Scientist: The target is a bacterial phosphoglycolate phosphatase: MNYQGVIFDLDGTLLDTIEDITVALNTVMSQHGFRQFSIEEAKKMVGDGMRELMVRAKPELAGQMELIDALVNEFRQEYAKVWREHSRPYPGIPELLTELNKKGLKLAVLSNKAHPFTEIMVKELLPVPFQAVRGARPEVPLKPDPAAARLILKDLNLTPAEALYVGDTAVDMKTALEAGLTPVGVLWGFREARELLDSGARALLLKPADLLPLVFDEKRS

The starting design is a 67-residue minibinder: MTPEERAQLERDVAELRALARELGLTPEEEEDSIARFRDLFASVADDAALRRKLLQASINQIEEAPR

How does it sit?

Colleague: The structures and outcomes here are all predictions, with no measured affinities behind them. On binder helix 2, Leu40 rests against target Leu187, Leu204 and Leu206. Binder Val44, Asp46 and Asp47 surround target Arg194. Helix 3 then runs past target Leu197 and Arg202 toward Leu214.

Scientist: What does N60D do on helix 3?

Colleague: It gives a poorer predicted binder than the parent, meaning the best design so far. Binder Asn60 lies against target Arg202 and hydrogen-bonds to its backbone. Aspartate's side chain cannot donate such a bond, but the variant has no reliable placement to confirm that explanation.

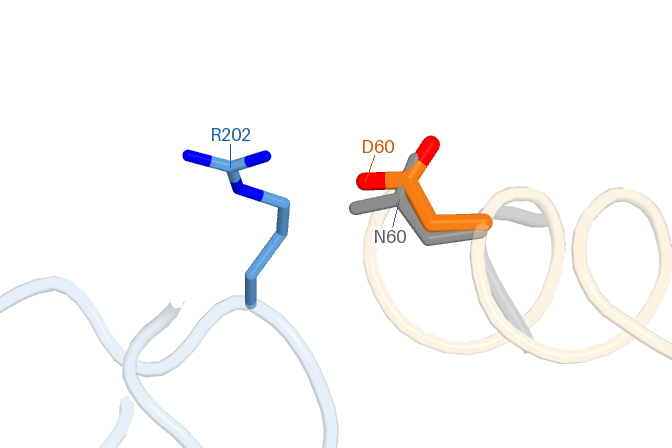
N60D beside target Arg202, with the old side chain gray, the new one orange and target residues blue. The close-ups each come from a single predicted structure, whose polar contacts are dashed; a bond that most other predictions lack is treated as absent in the text.

Scientist: And N60Q?

Colleague: This is also predicted to bind worse. Glutamine keeps the amide but extends it farther, perhaps spoiling the fit against target Arg202. Its own contacts are uncertain.

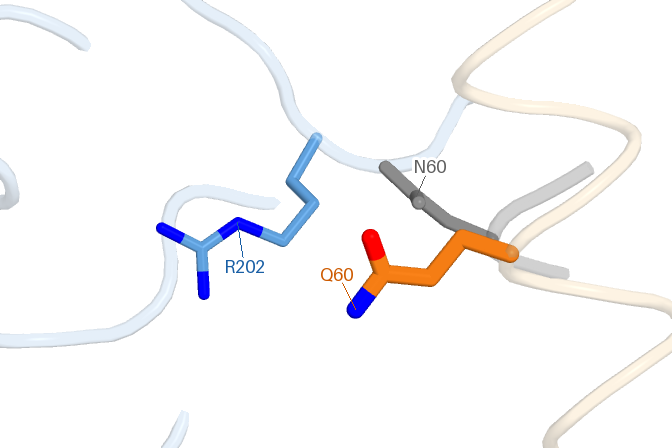
N60Q beside target Arg202.

Scientist: What about L54R, on the same helix?

Colleague: It is expected to reduce affinity. Binder Leu54 touches target Leu197, a greasy partner that probably suits a charged group poorly, though the variant's pose is unresolved.

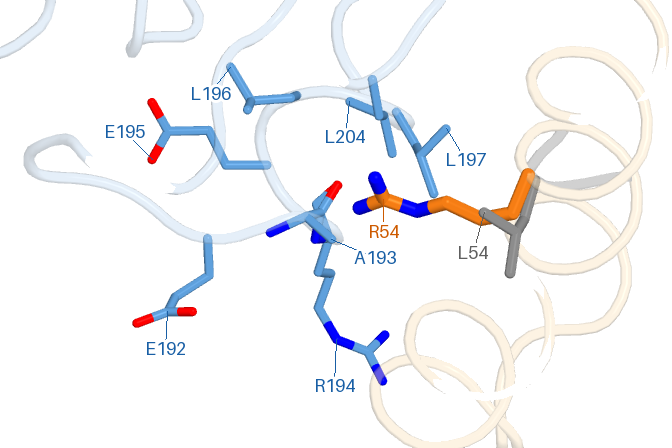
L54R overlaid on the parent's pose, near target Arg194, Leu197 and Leu204.

Scientist: And K53M next door?

Colleague: The modelled interface deteriorates. Binder Lys53 also leans on target Leu197, and with methionine no dependable pose emerges. Lysine's charge may matter, since target Asp198 is nearby.

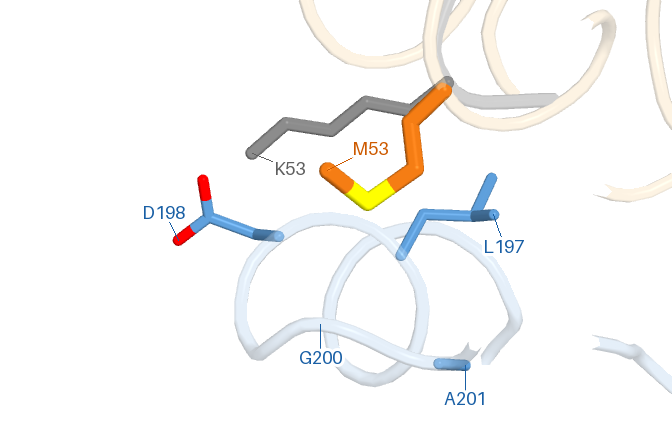
K53M overlaid on the parent's pose, near target Leu197 and Asp198.

Scientist: How does N60F fare?

Colleague: It is predicted to bind far better and becomes the parent. Binder Phe60 gives up the backbone hydrogen bond but spreads across target Thr182, Arg202 and Ala203, while binder Glu64 gains a hydrogen bond to the backbone of target Met1. A broad ring apparently covers this patch better than a small polar group.

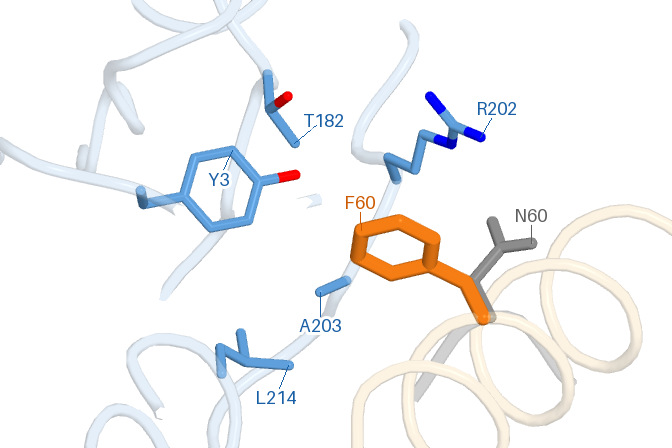
N60F among target Thr182, Arg202 and Ala203.

Scientist: What does K53F do on that parent?

Colleague: Expected affinity falls sharply. Binder Lys53 lies against target Leu197, whereas the phenylalanine variant cannot be placed reliably. Both hydrophobic replacements fare badly, suggesting that nonpolar contact alone is insufficient here.

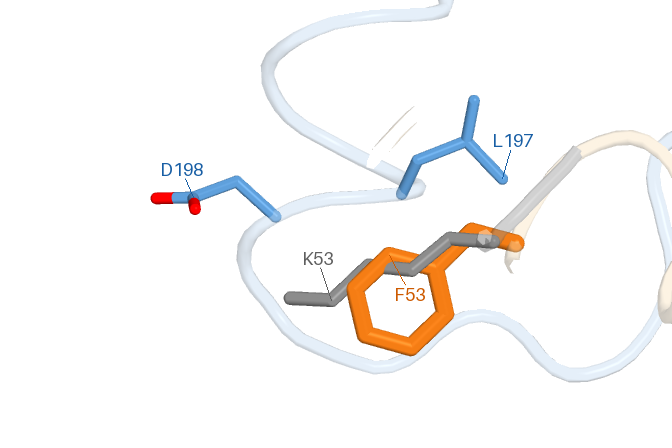
K53F overlaid on the parent's pose, near target Leu197 and Asp198.

Scientist: What about L50F with E63D, both on helix 3?

Colleague: The pair makes a much poorer predicted binder. Binder Phe50 keeps leucine's partners, target Arg194, Leu197 and Asp198, while Asp63 loses a faint contact with target Lys219. Binder Val44 and Asp47 let go of target Arg194, and binder Leu54 leaves target Leu197. The ring may displace its neighbours, but neither edit is tested alone.

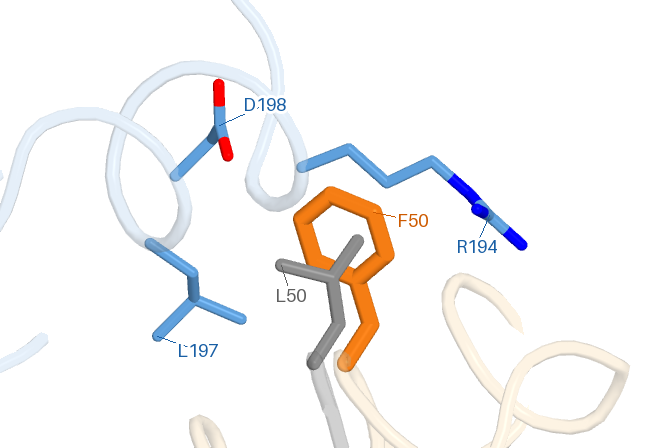
L50F against target Arg194, Leu197 and Asp198.

Scientist: And Q61F, also on helix 3?

Colleague: The modelled interface deteriorates greatly. Binder Gln61 touches target Ala203 and hydrogen-bonds to the backbone of Leu204. Phenylalanine cannot make that bond and meets target Asp210 and Leu214 instead. Binder Lys53 gains a salt bridge to target Asp198, but binder Val44 again loses target Arg194.

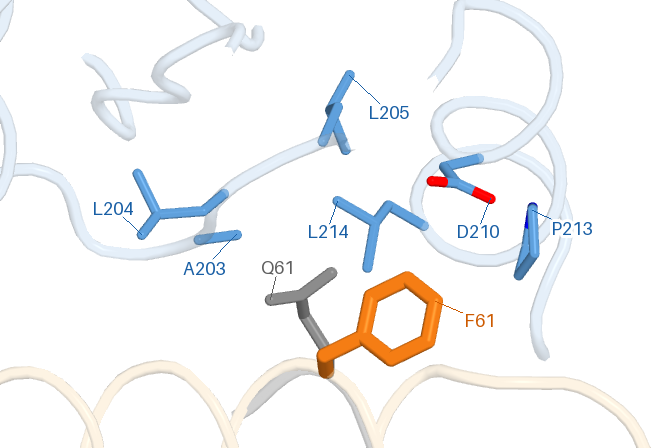
Q61F near target Ala203, Leu204, Asp210 and Leu214.

Scientist: What happens with R36Q on helix 2?

Colleague: Predicted binding is about the same, so the parent stays. Either side chain touches target Leu206. Glutamine trades arginine's salt bridge with target Asp210 for a hydrogen bond to the backbone of Leu204, which may compensate, although binder Leu40 slips off target Leu206.

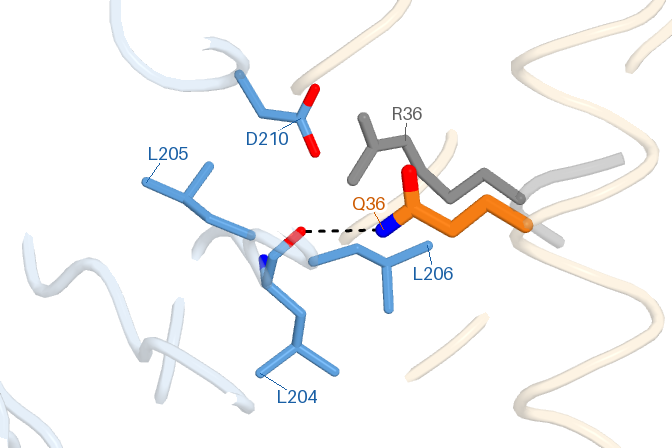
R36Q near target Leu204, Leu206 and Asp210.

Scientist: And T26W, in a binder loop?

Colleague: It is expected to reduce affinity greatly. Neither residue holds a lasting contact with the target, so local contacts don't explain it. The effect may be indirect: binder Arg36 loses its bridge to target Asp210, and binder Leu40 loses target Leu204 and Leu206.

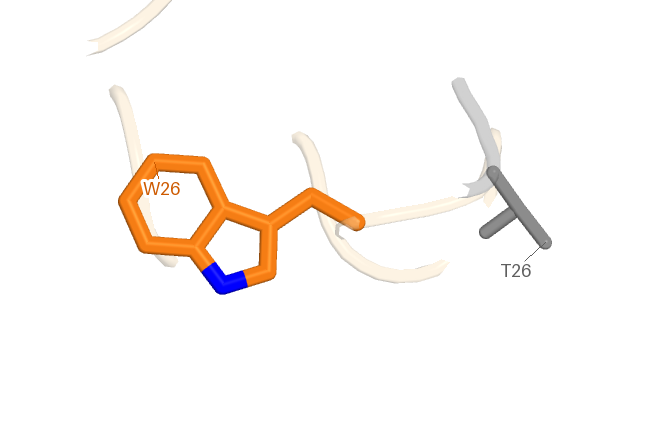
T26W with the old binder overlaid on the new pose and no target residue close enough to draw.

Scientist: What does L40I do?

Colleague: The modelled interface improves, and the edit is carried forward. Binder Ile40 meets the same target leucines, Leu187, Leu204 and Leu206, so branching nearer the backbone may simply fit them better. Binder Asp39 now reaches target Leu206, although binder Asp32 comes near the like-charged target Asp210.

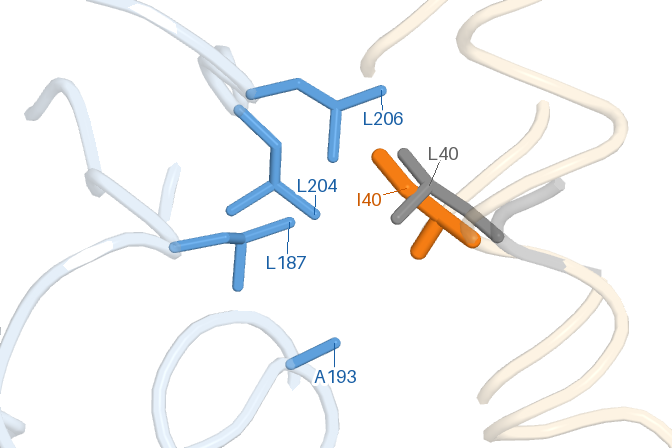
L40I against target Leu187, Leu204 and Leu206.

Scientist: How about A57T with P66A, on helix 3?

Colleague: Together they are expected to enhance affinity, and both join the parent. Binder Ala57 only grazes target Leu197, Arg202 and Ala203, whereas the larger threonine settles against the last two. Binder Pro66 rests on target Arg220, which alanine hardly reaches. Threonine may fill a gap, but this trial cannot separate the edits.

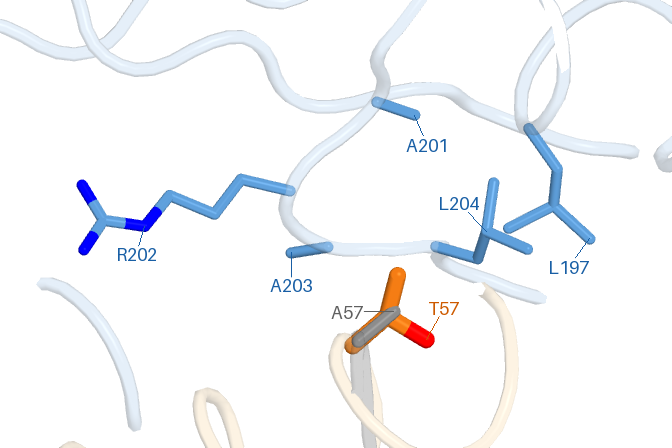
A57T near target Leu197, Arg202 and Ala203.

Scientist: And I40Y with L50Y?

Colleague: That variant is predicted to bind far worse. Binder Tyr40 keeps target Leu187 and Leu206 but exchanges Leu204 for Ala193. Binder Tyr50 retains leucine's contacts and adds a hydrogen bond to target Asp198, yet binder Val44 loses target Arg194. Either ring, or both, may be too bulky.

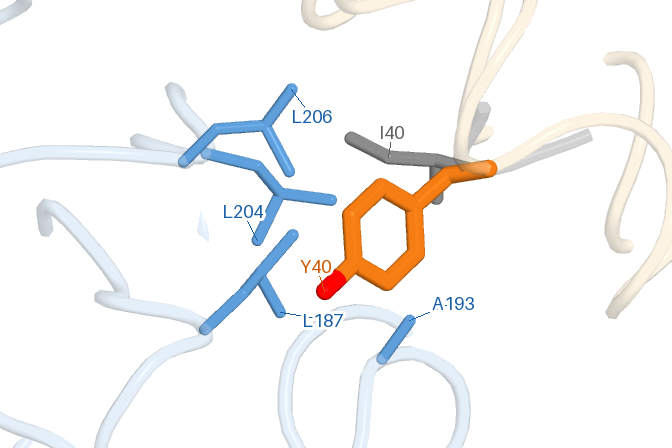
I40Y among target Leu187, Ala193, Leu204 and Leu206.

Scientist: What about R67I, at the binder's tail?

Colleague: Expected affinity hardly changes, and the parent stands. Arginine brushes both ends of the target chain, and isoleucine just skims target Arg220, so neither seems to contribute much.

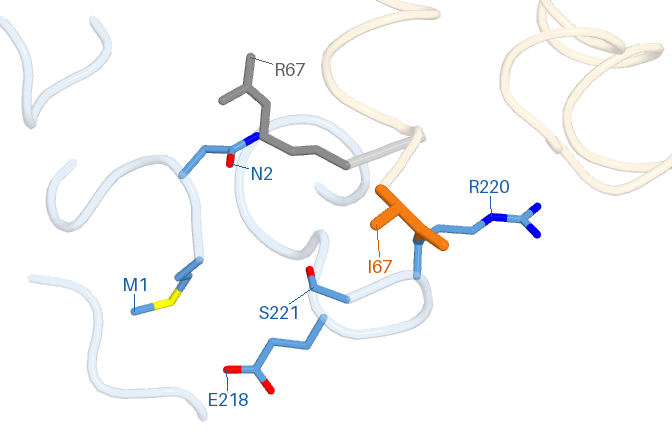
R67I near target Met1, Asn2, Glu218 and Arg220.

Scientist: And D39P with D46E?

Colleague: The result is a far poorer predicted binder. In the binder's loop, Glu46 preserves the salt bridge to target Arg194, but binder Pro39 loses aspartate's contact with target Leu206. Binder Val44 and Thr57 also part from target Arg194 and Ala203, respectively. Proline may distort helix 2, though its effect is not isolated.

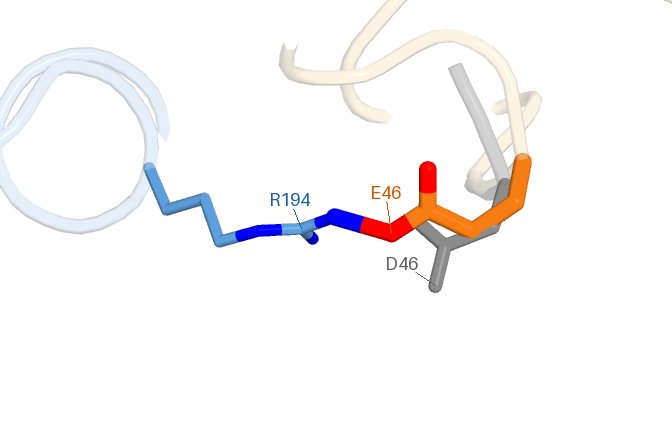
D46E beside target Arg194.

Scientist: What does Q61W do?

Colleague: Predicted binding stays about level, so the parent keeps glutamine. Tryptophan gives up target Ala203 and Leu204, lies against Pro213 and Leu214, and hydrogen-bonds to the backbone of Asp210. Like glutamine, it has a side-chain donor, which may be what phenylalanine lacks here.

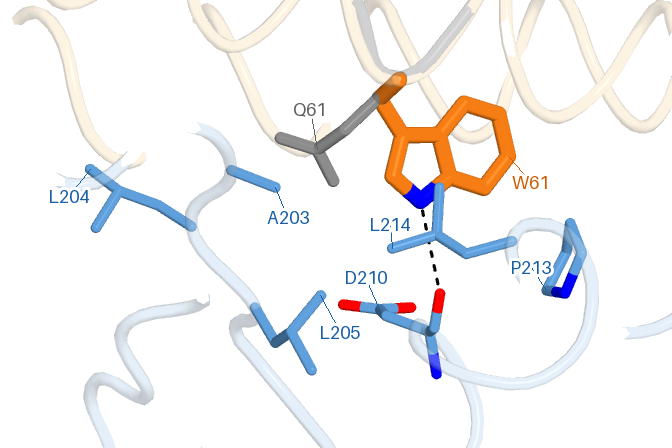
Q61W near target Leu204, Asp210, Pro213 and Leu214.

Scientist: And F60Y?

Colleague: The modelled interface is about as good, and the parent is unchanged. The ring still covers target Arg202 and Ala203, exchanging contact with Thr182 for a hydrogen bond to target Tyr3. The ring itself seems to be what counts.

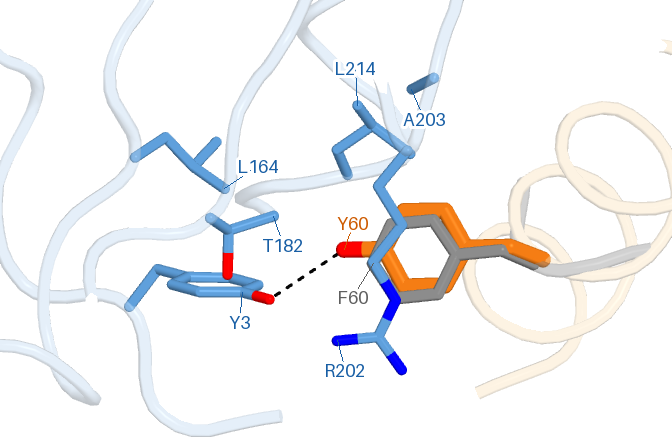
F60Y among target Tyr3, Thr182, Arg202 and Ala203.

Scientist: Which design comes out best overall?

Colleague: The one carrying L40I, A57T, N60F and P66A, which has a confidently modelled interface and is predicted to bind far better than the start: MTPEERAQLERDVAELRALARELGLTPEEEEDSIARFRDIFASVADDAALRRKLLQTSIFQIEEAAR

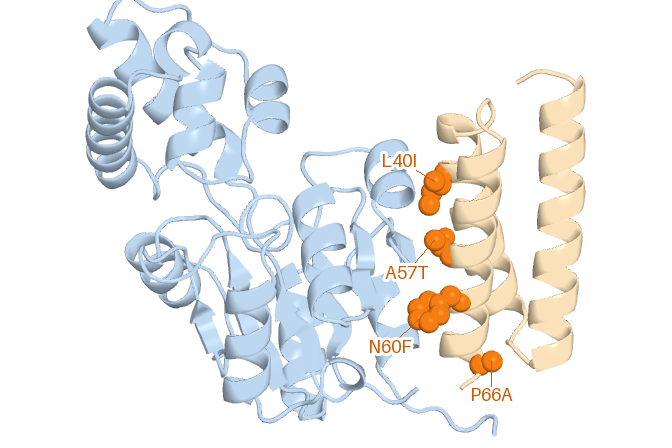
The final complex, with the target pale blue, the binder pale orange and side chains that differ from the start as orange spheres.

Scientist: So what does this target want from a binder?

Colleague: The predictions favor isoleucine at binder position 40, against the target's leucine cluster, and an aromatic ring at 60, over target Arg202 and Ala203. Position 61 seems to need a hydrogen-bond donor that reaches the target backbone, and binder Thr57 and Ala66 are favored as a pair. Around target Arg194, Leu197 and Asp198, they favor keeping binder Val44, Leu50 and Leu54, with an acid at 46 and lysine at 53.

They argue against aspartate or an amide at 60, phenylalanine at 61, hydrophobic replacements at 53, arginine at 54 and tryptophan at 26. Rings at 40 or 50 and proline at 39 also look best avoided, though that evidence comes only from paired edits.